# Fitting an antibody to a mostly polar face of YgiN

The site considered here, on the bacterial quinol monooxygenase YgiN, posed a mixed chemical problem. Glutamines, serines and acidic side chains lay beside a small patch of leucine and isoleucine. An antibody covering such a surface has to replace the hydrogen bonds that polar groups made with water while also fitting the hydrocarbon next door.

Target sequence: MIKLGLLITLEAKPDKEAALEFFLKSALPLAQNEPDTVTWYAFKINSNTFGIFDTFNSEQGRQAHLSGPVAQALIARANELLTKPPLIQNIDIPAYK

Starting antibody Fv: VH: QVQLVQSGAEVKKPGASVKVSCKASGYNIKFSVMHWVRQAPGQGLEWMGRIVVLTNDIKYAPRLQDRVTMTRDTSTSTVYMELSSLRSEDTAVYYCARLPHDGGTSSMYWGQGTTVTVSS VL: DVVMTQSPLSLPVTLGQPASISCKSSQSVTDDLGLRYLNWFQQRPGQSPRRLIYEASKRDSGVPDRFSGSGSGTDFTLKISRVEAEDVGVYYCMQYKEEPNTFGQGTRLEIK

Every structure and outcome below came from computational prediction, and none was measured in an assay. H: and L: mark the antibody's heavy and light chains, each numbered sequentially, and target residues carry no prefix. Each step was compared with the current lead, at first the starting design.

## CDR-H2 and CDR-L3

Step 1, H:R50S in CDR-H2, ranked far lower. H:Arg50 had formed a salt bridge with Glu59, and the serine variant could not be placed confidently on the target. A short, neutral side chain presumably left that carboxylate without its partner.

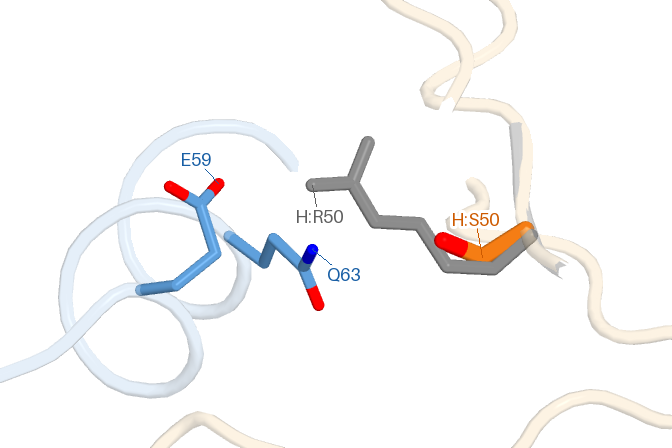
H:R50S is laid onto the earlier pose near Glu59 and Gln63, with the old side chain gray, the new one orange and target residues blue. Only one of the repeated predictions is pictured each time, with dashes for its possible hydrogen bonds; some don't hold up in repeat predictions, and the text doesn't count them.

In step 2, L:E99R in CDR-L3 was predicted to weaken binding greatly. L:Glu99 had rested against the like-charged Glu59, but it had also hydrogen-bonded to Gln63. Arginine gave no reliable pose, suggesting that glutamate's fit and hydrogen bond mattered more than the repulsion.

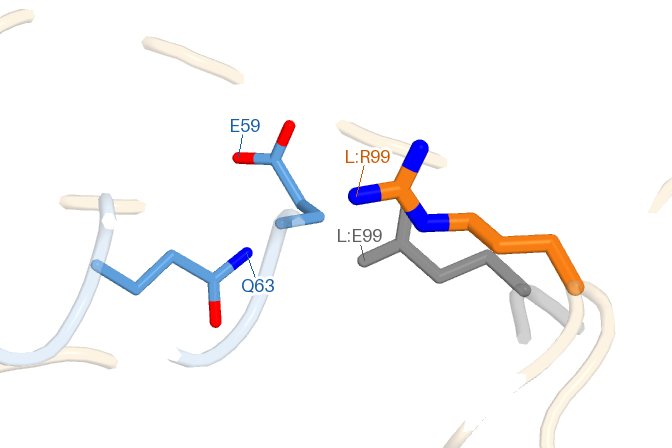
L:E99R is overlaid on the earlier pose beside Glu59 and Gln63.

With H:L54Y in CDR-H2, step 3, the modelled interface deteriorated sharply. Leucine had nestled against Ile75, whereas the tyrosine variant had no well-defined placement. The larger ring and its hydroxyl may have fitted this hydrophobic patch poorly.

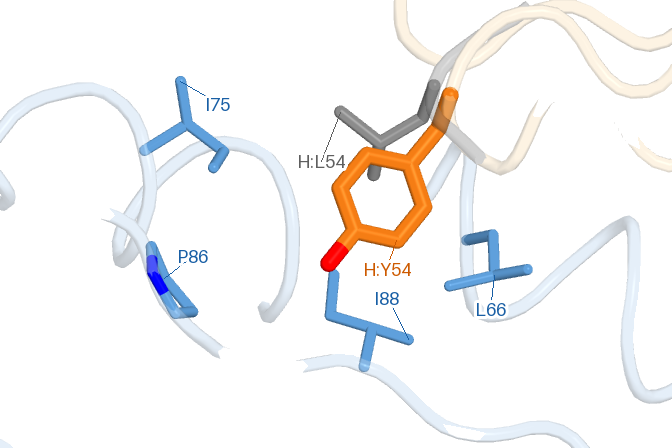
H:L54Y is superimposed on the earlier pose among Leu66, Ile75, Pro86 and Ile88.

Step 4, H:D57N in the same loop, had a negative predicted effect. H:Asp57 had hydrogen-bonded to Asn90 while sitting near Glu59. The amide removed that pairing of like charges, yet the pose became uncertain, perhaps because carboxylate was the better acceptor for Asn90.

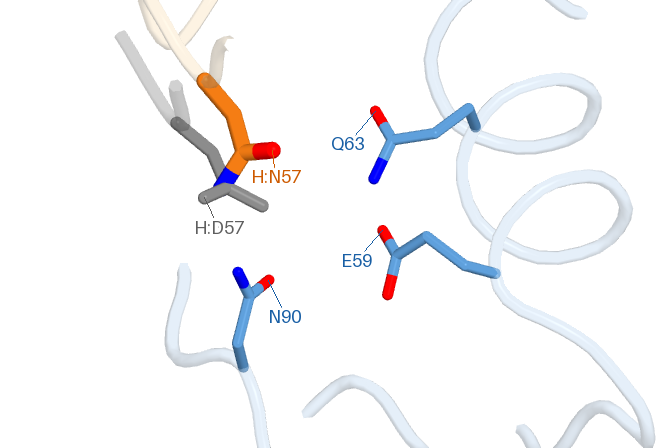
H:D57N is shown with Glu59, Gln63 and Asn90.

## CDR-H1, CDR-H3 and the target's helices

Step 5 combined H:K30L in CDR-H1 with H:P100T in CDR-H3, and the modelled interface improved greatly. H:Lys30 had made no steady contact, while leucine brushed Ile75. H:Pro100's backbone hydrogen bond to Gln60 gave way to a light touch of threonine on Ser67, and the backbone of L:Tyr96 bonded to Gln60 instead. L:Glu99 lost its close approach to Glu59, and L:Asp32 loosened from Met1. Reduced repulsion may have helped, but neither change could be credited alone. Both entered the current lead.

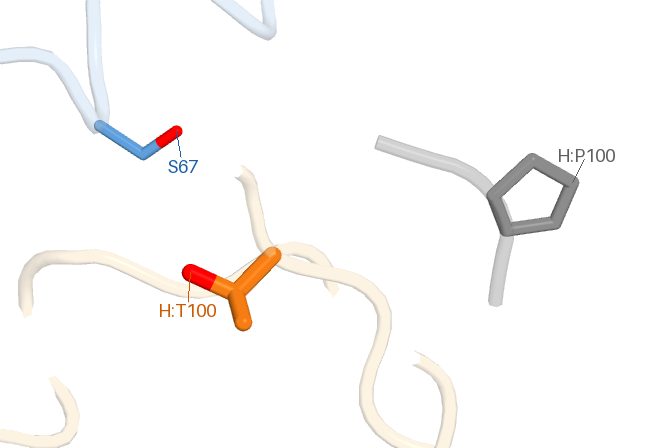
H:P100T appears near Ser67, with the old binder laid onto the new pose.

Step 6 paired H:F31Q in CDR-H1 with L:D32W in CDR-L1, giving what was expected to be a much weaker binder. H:Phe31 had lain against Ser67, Gln72 and Ile75, while L:Asp32 had only grazed Met1. No dependable pose emerged, so the cost of removing one ring could not be separated from that of adding another.

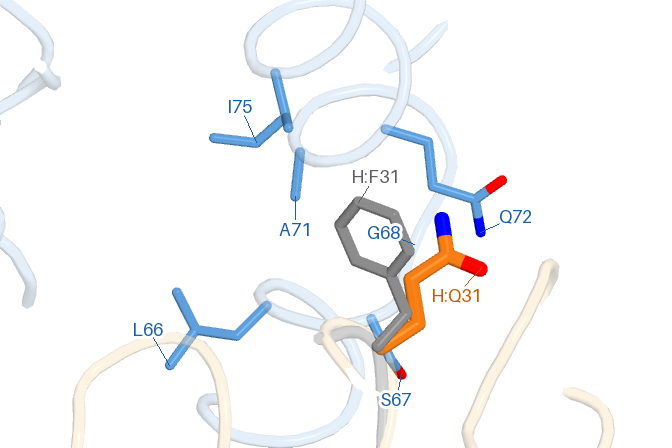
H:F31Q is laid onto the earlier pose near Ser67, Gln72, Ile75 and their neighbors.

H:F31G, step 7, was predicted to strengthen binding and was carried forward. Glycine gave up the ring's packing but made a backbone hydrogen bond to Gln72. H:Leu30 settled against Ile75, H:Val52 replaced H:Leu54 against Leu66, and H:His101 gained a backbone-to-backbone hydrogen bond with Ser67. Removing bulk apparently let the surrounding loops seat more closely.

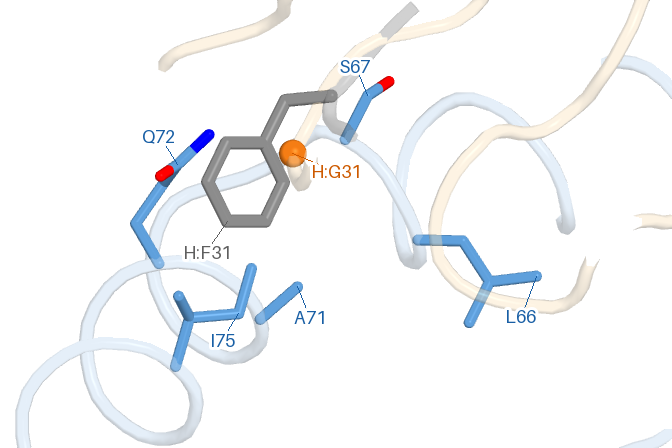
H:F31G is drawn with Leu66, Ser67, Ala71, Gln72 and Ile75.

The predicted effect of step 8, H:V33T in CDR-H1, was strongly negative. Valine had pressed against Gln63, and with threonine the antibody's placement became uncertain. The two side chains are nearly the same shape, so burying a hydroxyl in place of a methyl was a plausible cause.

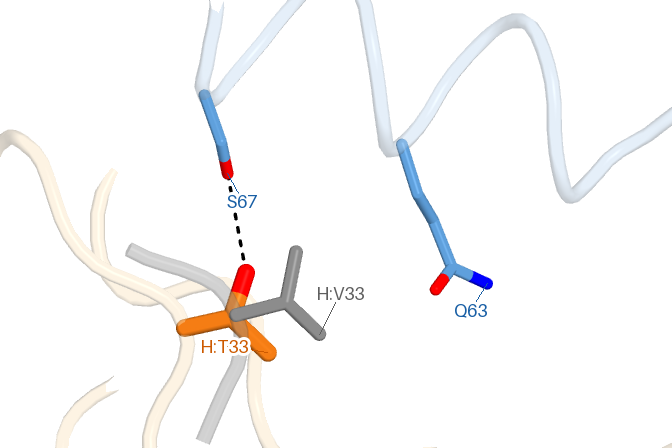
H:V33T sits beside Gln63 and Ser67.

Step 9, H:G103P in CDR-H3 together with L:E99D in CDR-L3, ranked far lower. H:Gly103 had skimmed Asn33, Pro35 and Pro69, and L:Glu99 had bonded to Gln63. Proline may have constrained the loop, or aspartate may have fallen short of its partner, but the variant yielded no trustworthy pose to inspect.

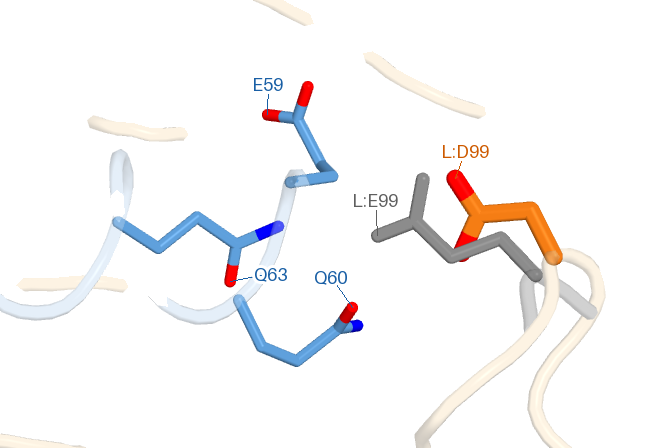
L:E99D is shown with Glu59, Gln60 and Gln63.

In step 10, H:L30M and H:V33Q, both in CDR-H1, were predicted to weaken binding considerably. Methionine still lay against Ile75. Glutamine kept the packing against Gln63 and added hydrogen bonds to that residue's backbone and to Ser67. These seemingly favorable contacts did not explain the result.

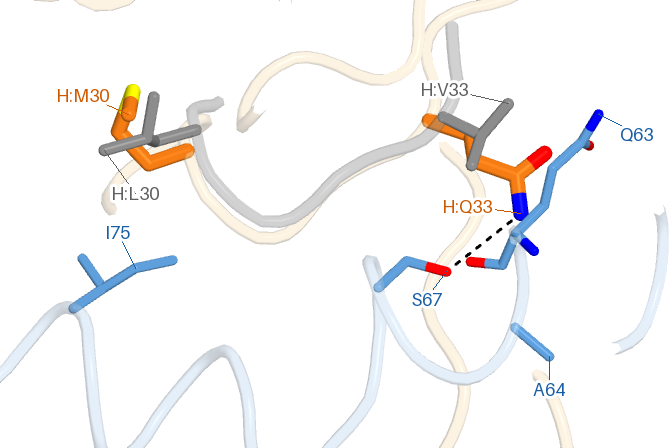
H:V33Q and H:L30M appear with Gln63, Ala64, Ser67 and Ile75.

## Around Asp36 and Glu59

Step 11 introduced L:L35K in CDR-L1, and the modelled interface improved. Leucine had scarcely reached Asp36, whereas lysine formed a salt bridge with it, a likely source of the gain. The backbone of L:Lys97 also bonded to Gln60, while L:Tyr96 lost its packing there. The change joined the current lead.

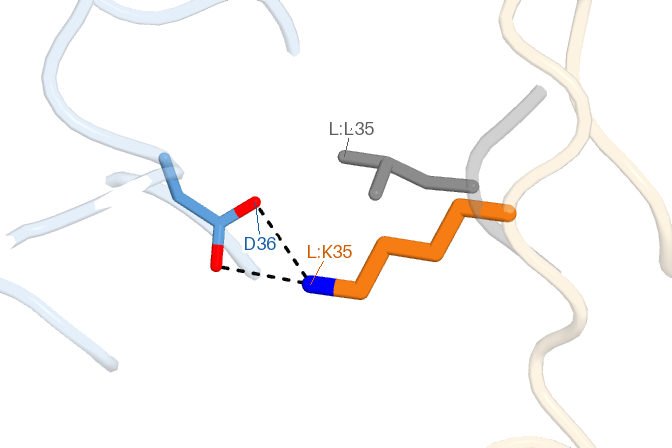
L:L35K is drawn next to Asp36.

H:R50T in CDR-H2, step 12, ranked lower. The salt bridge to Glu59 was replaced by a faint contact with Gln63, and L:Glu99 lost its hydrogen bond to Gln63. Like serine, threonine probably lacked the reach and charge needed here.

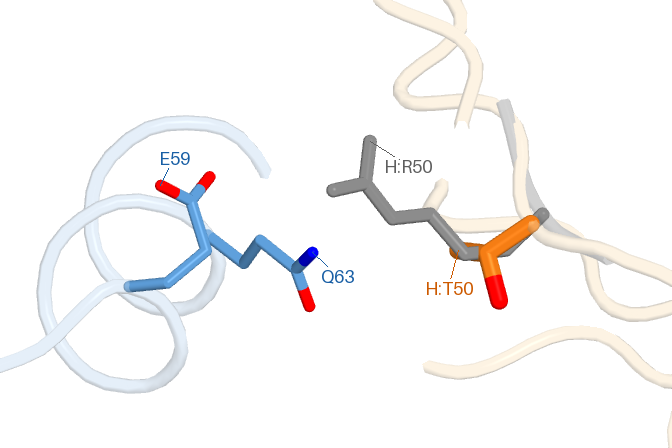
H:R50T is shown beside Glu59 and Gln63.

For step 13, H:D57N with H:T100S, the predicted effect was negative. The hydrogen bond from H:Asp57 to Asn90 dwindled to a marginal contact, while H:Ser100 grazed Ser67 as threonine had. The bond between L:Lys97 and Gln60 also disappeared. This agreed with step 4, although the serine's share remained unknown.

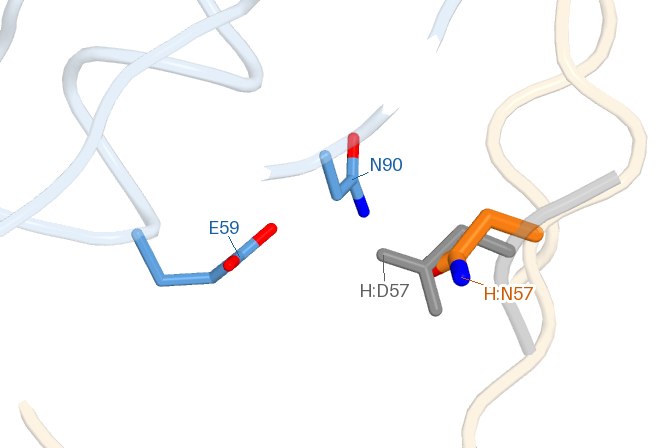
H:D57N appears with Glu59 and Asn90.

## CDR-H1 from Ser67 to Ile75

With H:S32T, step 14, the modelled interface deteriorated markedly. Serine had touched Ser67 only lightly, and threonine made no steady contact. Meanwhile H:His101 lost its packing against Ala64 and its hydrogen bonds with Ser67, and H:Asp102 came near the like-charged Asp36. The extra methyl may have displaced CDR-H3.

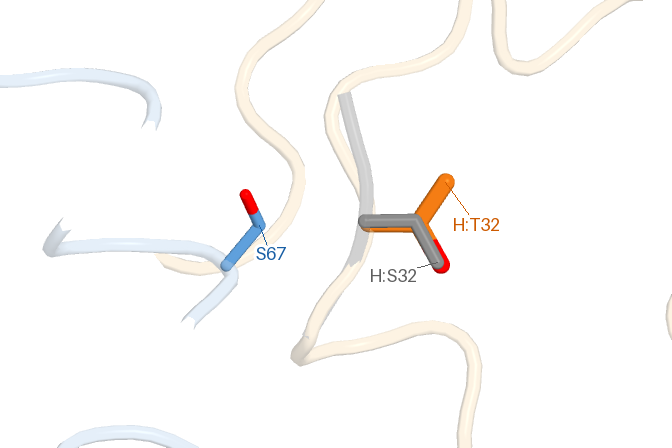
H:S32T is drawn near Ser67.

Step 15, H:G31S, left predicted binding about unchanged, and glycine stayed. In the current lead, glycine lightly touched Leu66, Ser67, Gln72 and Ile75, while serine rested against Gln72. There seemed to be room for a small side chain, but little to gain from it.

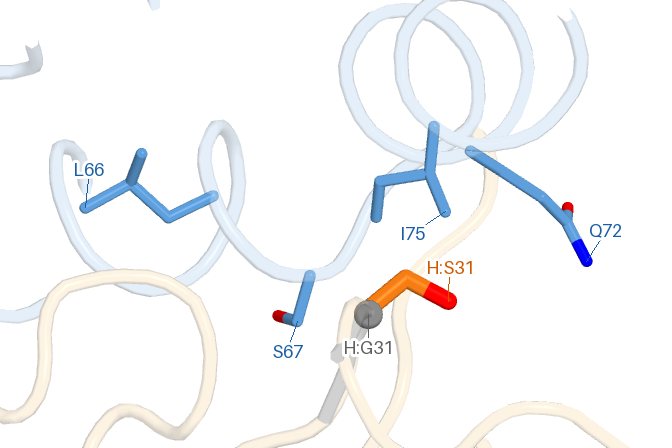
H:G31S is shown among Leu66, Ser67, Gln72 and Ile75.

Step 16, H:L30V, was expected to give a far weaker binder. Valine still met Ile75, and L:Tyr96 regained packing against Gln60. However, H:His101 lost its hold on Ala64 and Ser67, and H:Asp102 approached Asp36, as in step 14. Reaching Ile75 with a shorter side chain may have shifted how the antibody sat.

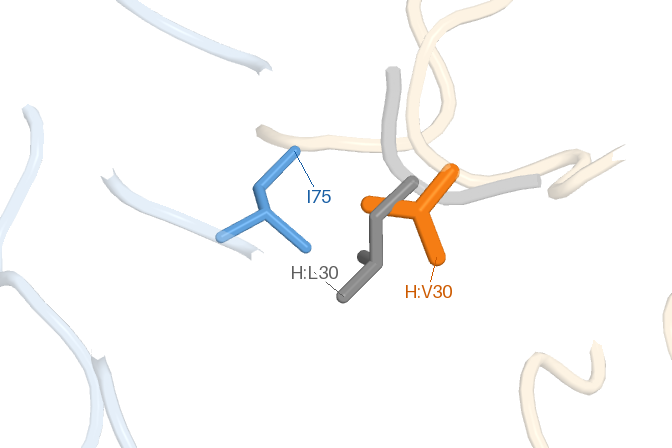
H:L30V appears beside Ile75.

## The whole interface

The best design was the one from step 11, which carried H:K30L, H:F31G, H:P100T and L:L35K. It ranked far higher than the start, and its interface was predicted with confidence.

Final sequence: VH: QVQLVQSGAEVKKPGASVKVSCKASGYNILGSVMHWVRQAPGQGLEWMGRIVVLTNDIKYAPRLQDRVTMTRDTSTSTVYMELSSLRSEDTAVYYCARLTHDGGTSSMYWGQGTTVTVSS VL: DVVMTQSPLSLPVTLGQPASISCKSSQSVTDDLGKRYLNWFQQRPGQSPRRLIYEASKRDSGVPDRFSGSGSGTDFTLKISRVEAEDVGVYYCMQYKEEPNTFGQGTRLEIK

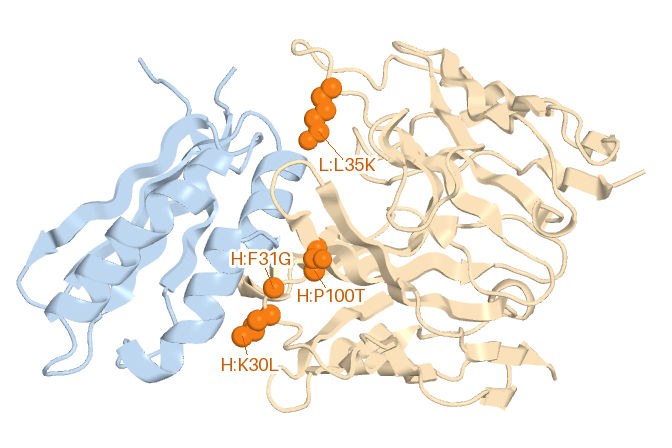
The whole complex shows the target in pale blue and the antibody in pale orange, with side chains that differ from the start as orange spheres.

The predictions favored long, positive side chains opposite the target's acids, with H:Arg50 at Glu59 and L:Lys35 at Asp36. On the patch formed by Leu66, Ile75 and Ile88, they favored leucines at H:30 and H:54, supported by H:Val52 and H:Thr55. They also preferred nonpolar H:Val33 against Gln63, glycine or serine at H:31, and serine at H:32.

Hydrogen bonds carried much of the remaining modelled interface: H:His101 to Ser67, H:Asp57 to Asn90, L:Glu99 to Gln63, and the CDR-L3 backbone to Gln60. The predictions argued against neutralizing H:Asp57 or reversing the charge of L:Glu99 merely because Glu59 lay nearby. They likewise disfavored shortening H:Arg50 or H:Leu30, placing tyrosine at H:54, and CDR-H1 changes that cost H:His101 its contacts.